# Designing a nanobody against a metal-transporting ATPase

The target is the lead, cadmium, zinc and mercury transporting ATPase (copper-translocating P-type ATPase) from Lactobacillales.

Target sequence, possibly a single domain: MAVFGDLFGKKAQKAEVENGLQKVTVTVDGGYKPETIQLAKGVPAEITFDRKDPSGCLAQVKFKAFDILEDLPLGEKTTIRFTPNQAGKFDYSCGMEMIYGHYTVK

Starting nanobody, numbered sequentially rather than by an antibody scheme: EVQLVESGGGLVQPGGSLRLSCAASGRTFALAVMAWFRQAPGQEREFVAGINLISRKTLYADSVRGRFTNSRDNSKNTLYLQMNSLRAEDTAVYYCAAGETSSFRGIPRPEQYDYWGQGTLVTVSS

The two are predicted to dock like this:
């Protein structure tokens, strides 16, 4: 009877849209939390990574679709910007492409 | 969306100085990067100087490091390029470019920028 409870714990978190920007914070701790974020198409996105995990794999974040590779200093928040102009489902990863996060664009 | 208008080009002697301006208008809140490129006759556009508007980090091509300085006037959405110790090889059309994507891998390439100005000619000649 509890099978559906797990689905709510993993719902995509919508970025908050204000003043023509959409913002979301992703905690980097054993992976990306939330693992999936939802972005609005055509709105500049600010994604802030709050790195708490000392693992070397998680020291960088990579968005291949935008040619982004950014260092994530431990214990610091790092913000990237891009405008998602294509609807769909997309991945991003750590620098070594071993741990993945996801974003959808609608 | 975003319009970029360059100004400040002209004729200057070797060793002289010029300051280029790039005025941005429109959806400027969407910009994450701004840069100067230049193009000499018969050559491809080359990166000169850039700024990440989010991190405020600057980047300069090796050929201009120490001679050119980017700066920005936030109140007027204007990017400046102060060019000192000018040389004949600095002769080119200078273009302002802007984009909505932060953090590029490697040396910035023209294809990574979403918006371009018309260019302003700088001629360094005696």
């Amino acid at each position: 009877m509890a099978v559906f409870g797990d689905l709510f714990g993993k719902k995509a978190q919508k970025a908050e849209v204000e003043n023509g920007l959409q913002k979301v914070t992703v905690t980097v701790d054993g992976g990306y939390k939330p693992e999936t974020i939802q972005l609005a198409k055509g709105v500049p996105a600010e994604i802030t990574f709050d790195r708490k995990d000392p693992s070397g794999c998680l020291a960088q974040v990579k968005f291949k679709a935008f040619d982004i590779l950014e260092d994530l200093p431990l214990g610091e928040k790092t913000t990237i910007r891009f405008t998602p102009n294509q609807a769909g489902k997309f991945d991003y990863s750590c620098g070594m492409e071993m741990i993945y996060g996801h974003y959808t664009v609608k | 969306e975003v319009q970029l208008v360059e100004s400040g080009g002209g004729l200057v002697q070797p060793g002289g100085s010029l300051r280029l301006s790039c005025a941005a208008s429109g959806r400027t809140f969407a910009l994450a990067v701004m840069a100067w490129f230049r193009q000499a006759p018969g050559q491809e556009r080359e990166f000169v100087a850039g700024i990440n508007l989010i991190s405020r980090k600057t980047l300069y091509a090796d050929s201009v490091r120490g001679r050119f300085t980017n700066s920005r006037d936030n109140s007027k959405n204007t990017l400046y390029l102060q060019m000192n110790s000018l040389r004949a090889e600095d002769t080119a059309v200078y273009y302002c470019a802007a984009g909505e994507t932060s953090s590029f891998r490697g040396i910035p390439r023209p294809e990574q920028y979403d918006y371009w100005g018309q260019g302003t000619l700088v001629t360094v000649s005696s």

All structures and outcomes here are computed predictions, and none has been measured.

## CDR3 and CDR1 around target R81

What happens when the binder's CDR3 takes T101Y, S102Y and S103N? The trial is predicted to be severely damaging. In the starting design, T101 rests against target I68, S102 packs against target R81 and hydrogen-bonds to its backbone, and S103 grazes target D67, I68 and E70. The variant cannot be placed reliably on the target. Tyrosines may be too large where the backbones run so close. The starting design remains the current lead.

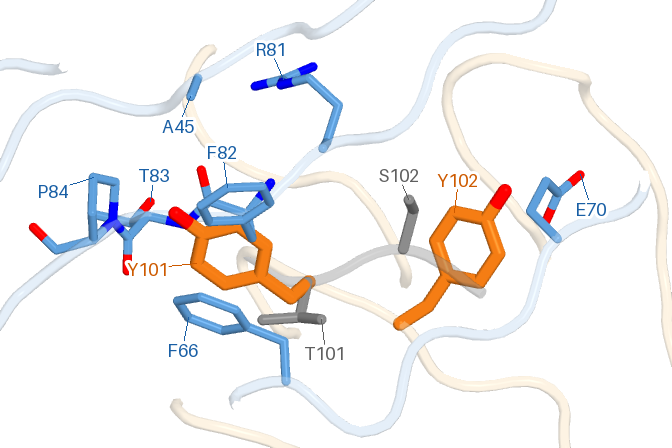
Binder S102Y and T101Y overlaid on the earlier pose, with old side chains gray, new ones orange, and target residues including F66, E70 and R81 blue. In every panel, a dashed line is a polar contact in that particular model; a bond that most other predictions lack is treated as absent in the text.

How does the binder respond to F29Q and L31V in CDR1, with T58I in CDR2? These substitutions are predicted to be beneficial, and all pass into the current lead. F29 lay against target G20, L21 and P44. Q29 keeps the L21 contact and the backbone hydrogen bond to target R81, and adds a hydrogen bond to the backbone of target N19. That bond may explain the gain, since binder position 31 still only brushes R81 and position 58 makes no lasting contact.

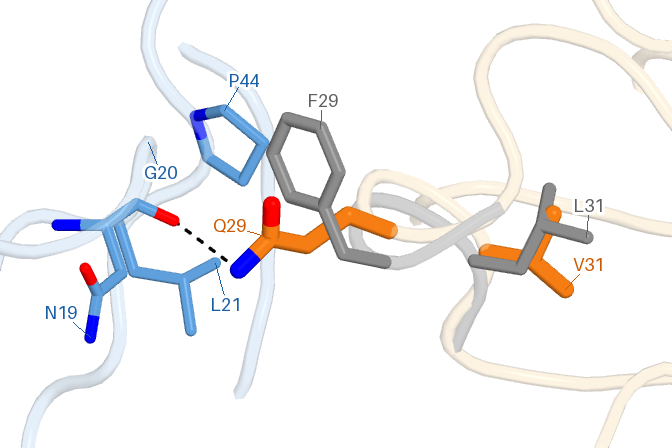
Binder F29Q and L31V with target N19, G20, L21 and P44.

What do T101W, S103G and R105S do in the binder's CDR3? They are computed to be strongly unfavorable and are dropped. In the current lead, T101 and S103 pack against target I68, S103 hydrogen-bonds to target E70, and R105 lies on target L69 while forming a salt bridge with target D67. No dependable complex emerges afterward. Glycine lacks the hydroxyl, serine lacks arginine's charge and reach, and tryptophan adds bulk, so any could contribute.

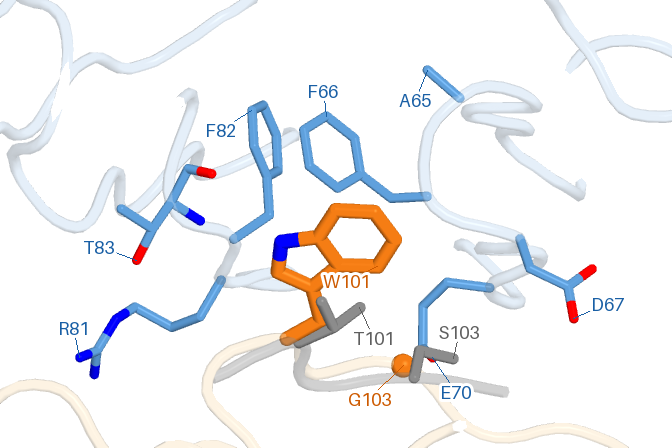
Binder T101W and S103G overlaid on the earlier pose near target F66, D67, E70 and R81.

How does the binder fare with I54Y, T101H and S103A? The set is predicted to be highly deleterious and is not kept. I54 in CDR2 packs against target T79 and R81, probably using their nonpolar portions, while T101 and S103 meet target I68. The variant has no convincing pose. The rings may crowd these sites, and alanine cannot replace serine's hydrogen bond to target E70.

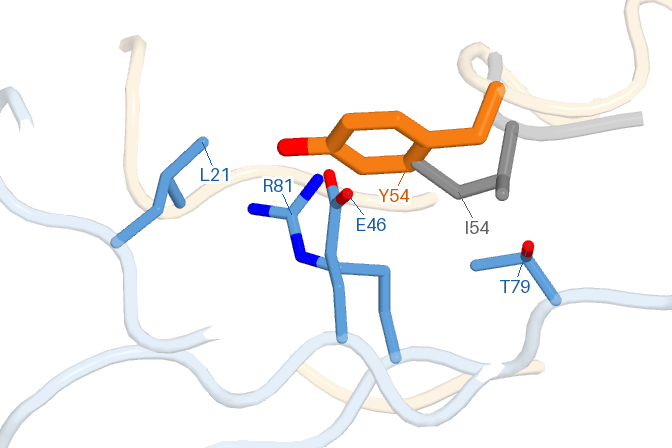
Binder I54Y overlaid on the earlier pose near target L21, E46, T79 and R81.

What follows from Q29Y, V33A and I107M in the binder? This trial is predicted to be advantageous and becomes the current lead. Y29 gives up glutamine's contacts with target N19 and L21 and settles on target G20, keeping the backbone bond to target R81. Glycine leaves its backbone exposed, which may suit a flat ring. Binder positions 33 and 107 have no persistent target contact before or after, but binder E100 gains packing against target T83, so indirect effects are possible.

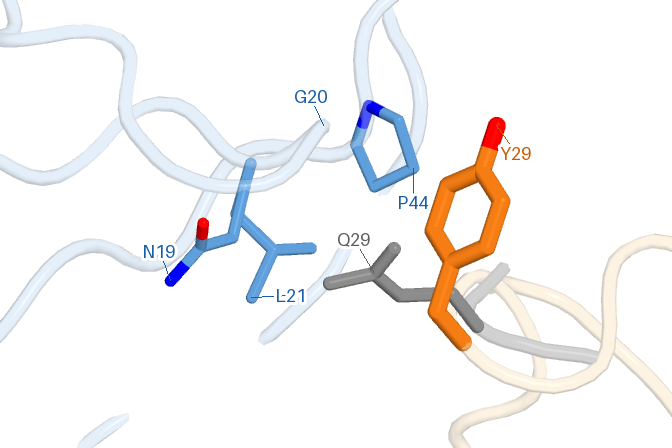
Binder Q29Y beside target N19, G20, L21 and P44.

## The acidic strand from target D67 to E70

What is the effect of binder K57R in CDR2, with G99S and F104E in CDR3? It is computed to be very unfavorable, so the current lead stands. K57 skimmed target E70, whereas R57, like either residue at 99, finds no steady partner. F104 lightly touched target D67 and L69, and E104 puts a negative charge near E70. Binder S102 also loses its packing on target R81, and binder S103 and Q112 lose hydrogen bonds to E70 and D67, respectively. Repulsion or a reshaped loop could be responsible.

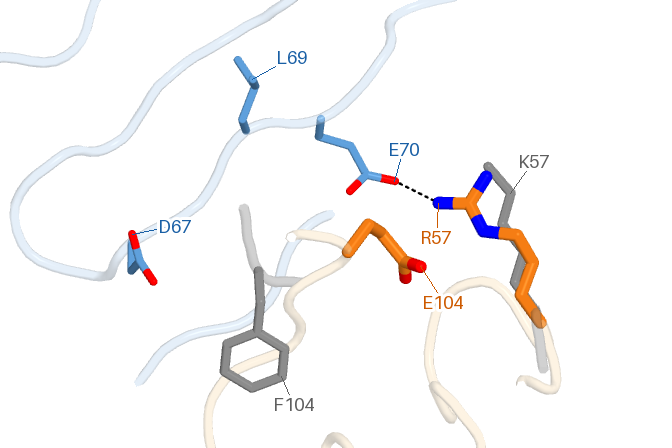
Binder F104E and K57R with target D67, L69 and E70.

What if the binder instead takes I54Q, F104N and R109L? The result is predicted to be severely damaging and is discarded. I54 packed on target T79 and R81, F104 made only glancing contacts, and R109 formed a salt bridge with target D67. The new complex is too uncertain to describe. Making a packing residue polar and removing a complementary charge are both plausible costs.

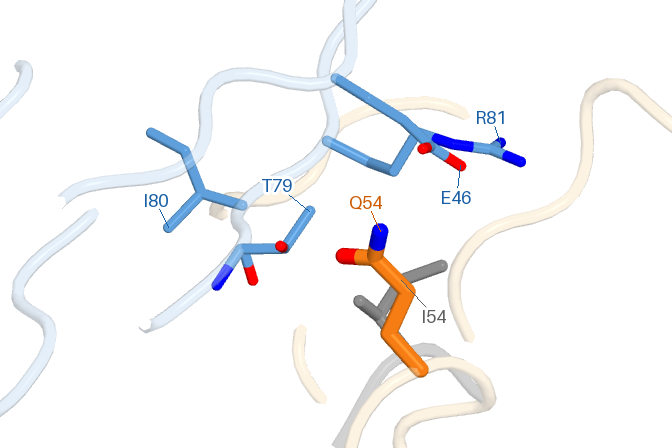
Binder I54Q overlaid on the earlier pose near target E46, T79, I80 and R81.

How do binder T101N, S102T and S103R compare with the current lead? They are predicted to be strongly deleterious and are left behind. The original residues engage target I68, R81 and E70, respectively, and their replacements yield no reliable pose. Arginine might seem suited to an acidic strand, but its length, or threonine's extra methyl group, may not fit here.

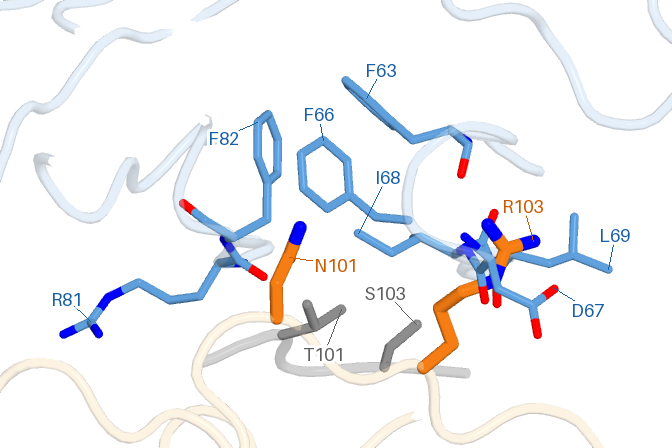
Binder S103R and T101N overlaid on the earlier pose near target F66, D67, I68 and L69.

What happens when binder K57R and G99S come with Q112F? The combination is predicted to be neutral, and the current lead is unchanged. R57 now forms a salt bridge with target E70. F112 loses glutamine's hydrogen bond to target D67 and only grazes target F66, while binder S103 moves its hydrogen bond from E70 to the backbone of D67. Gains and losses may roughly cancel.

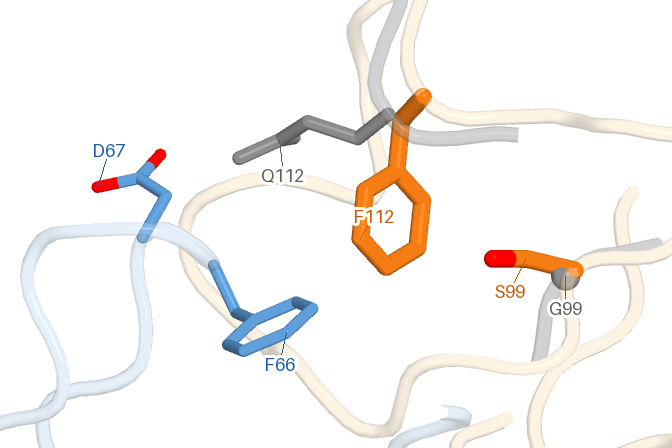
Binder Q112F and G99S with target F66 and D67.

## The strand carrying target T79 and R81

What do Y29N, A32V and S102P do to the binder? They are computed to be highly unfavorable and are not adopted. Y29 covered target G20, while A32 and S102 packed against target R81, and the variant has no trustworthy placement. Proline lacks an amide hydrogen and restricts the chain, so it could disrupt the backbone pairing with R81, although the other substitutions may share the blame.

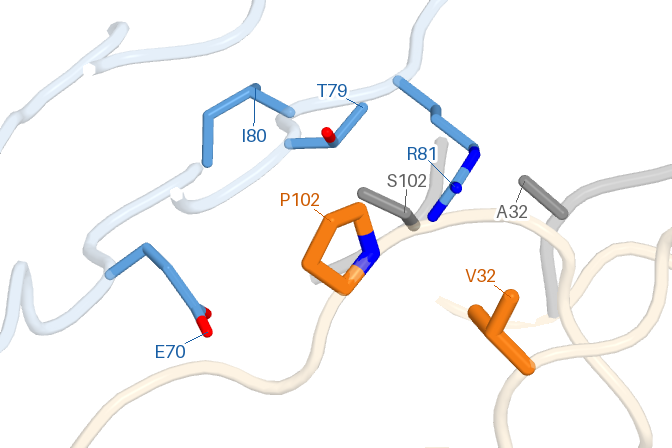
Binder S102P and A32V with target E70, T79, I80 and R81.

How does the binder take Y29D, I54L and R109Y? This trial is predicted to be very damaging and is set aside. The old residues contacted target G20, the T79 and R81 pair, and D67, respectively, but no new contacts can be assigned with confidence. Even if leucine is a modest change, losing both the ring at 29 and the positive charge at 109 may be costly.

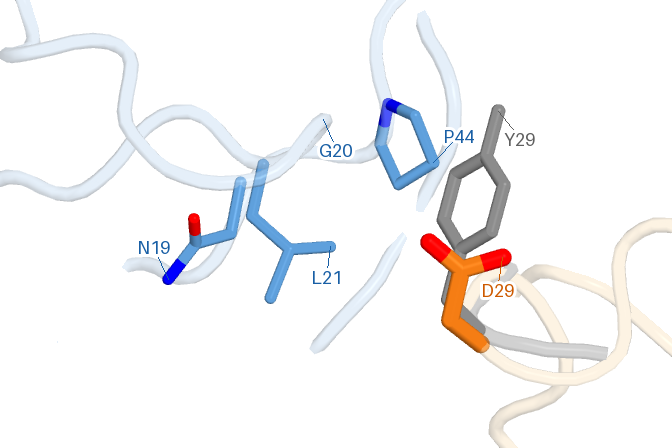
Binder Y29D overlaid on the earlier pose near target N19, G20, L21 and P44.

What comes of binder R27V, I54D and S103R? They are predicted to be severely deleterious, and the current lead stays. R27 in CDR1 only brushed target G42 and P44, whereas I54 packed on target T79 and R81 and S103 bonded to target E70. Aspartate near R81 and arginine near E70 look complementary, yet no credible pose results. Shape may matter more than charge at these positions.

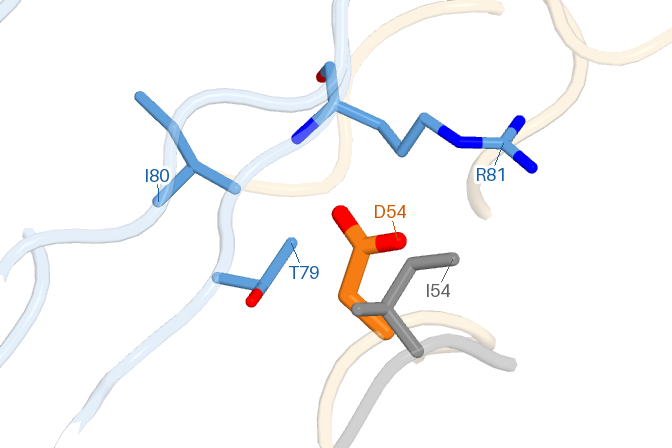
Binder I54D overlaid on the earlier pose near target T79, I80 and R81.

Where do A32L, I54T and R105Q leave the binder? The set is computed to be strongly unfavorable and is dropped. A32 and I54 both lay against target R81, and R105 rested on target L69 while pairing backbone to backbone with target D67. The variant's placement is unresolved. Enlarging position 32 while shrinking 54 may spoil the fit around R81, and glutamine removes a positive charge beside D67.

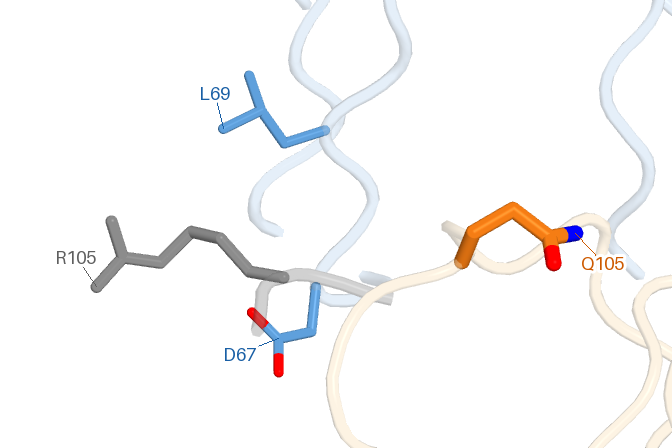
Binder R105Q overlaid on the earlier pose near target D67 and L69.

## CDR2 and CDR3 from target E70 to T83

What happens when binder K57R, F104E and Q112F are combined? The trial is predicted to be beneficial and becomes the current lead. R57 turns lysine's faint contact with target E70 into a salt bridge, and binder S103 shifts its hydrogen bond from E70 to the backbone of target D67. F112 trades glutamine's bond to D67 for a light touch on target F66. E104 replaces phenylalanine's marginal contacts with a like charge near E70.

The contacts do not fully explain this gain. K57R and F104E fared far worse alongside G99S, while K57R and Q112F were neutral with it, so the effects appear to depend on the combination.

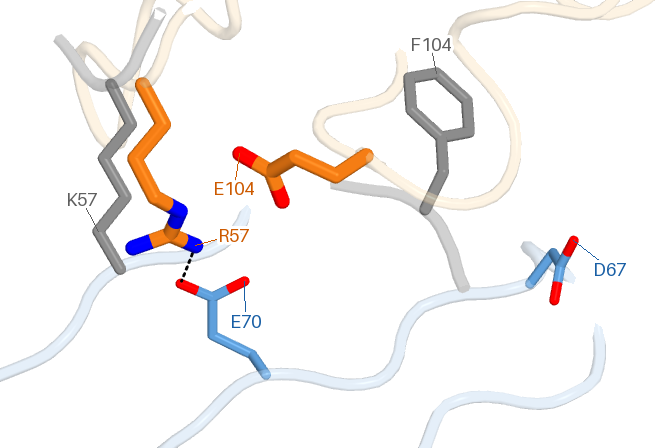
Binder F104E and K57R beside target D67 and E70.

How do Y29F, S103T and F112Q affect this binder? They are predicted to be highly damaging and are not kept. Y29 lay on target G20, F112 skimmed target F66, and S103 packed on target I68 while bonding to the backbone of target D67. No reliable pose remains. Because F29 and Q112 both occurred in the starting design, suspicion falls on threonine's added methyl group, though the trial does not isolate it.

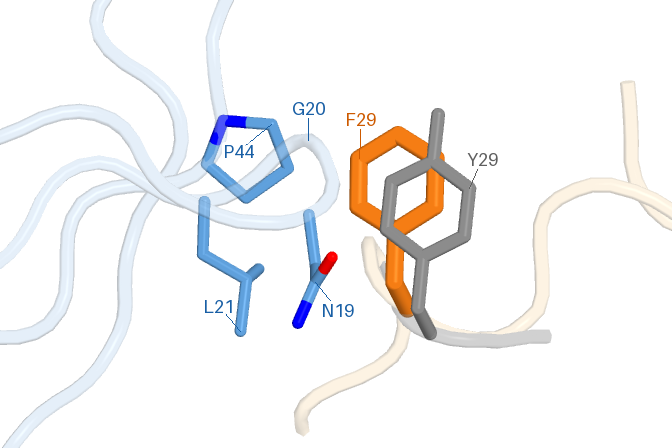
Binder Y29F overlaid on the earlier pose near target N19, G20, L21 and P44.

What about binder I54L, E100D and S103T? These are computed to be very unfavorable, leaving the current lead in place. E100 packed against and hydrogen-bonded to target T83, I54 met target T79 and R81, and S103 met target D67 and I68. The variant cannot be positioned with confidence. Each substitution preserves chemical class but alters length or branching, which suggests that precise geometry matters.

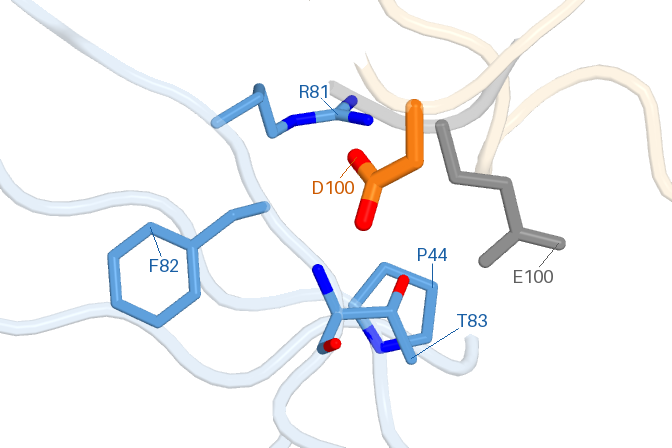
Binder E100D overlaid on the earlier pose near target P44, R81, F82 and T83.

## The whole interface

The best design carries F29Y, L31V, V33A, K57R, T58I, F104E, I107M and Q112F, together predicted to be strongly advantageous over the start.

Its sequence is: EVQLVESGGGLVQPGGSLRLSCAASGRTYAVAAMAWFRQAPGQEREFVAGINLISRRILYADSVRGRFTNSRDNSKNTLYLQMNSLRAEDTAVYYCAAGETSSERGMPRPEFYDYWGQGTLVTVSS

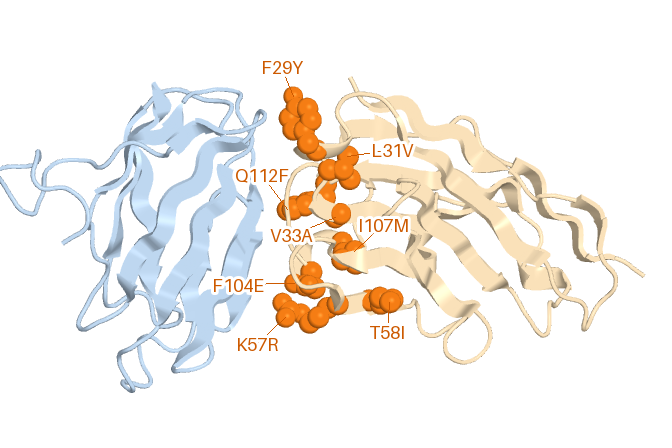
The final complex, with the target pale blue, the binder pale orange, and side chains that differ from the start as orange spheres.

The predictions favor a binder that fits closely around target R81, with small A32, branched hydrophobic I54 and a backbone-paired S102. They favor compact hydroxyl residues, binder T101 and S103, against target I68, and a glutamate at binder position 100 reaching target T83. At binder position 29, glutamine and then tyrosine each appeared in an improved design, with tyrosine lying on target G20.

Along the acidic strand, the predictions favor arginines: binder R105 and R109 pair with target D67, and binder R57 with target E70. Binder E104 is accommodated nearby in one combination, so it offers no general rule.

The predictions argue against removing the arginines at binder positions 105 and 109, adding bulk at 32 or 101 to 103, and replacing I54. Every trial that altered position 54 or 103 lost a dependable pose, even with similar or smaller residues. These substitutions always came in groups, so their individual costs remain inferences.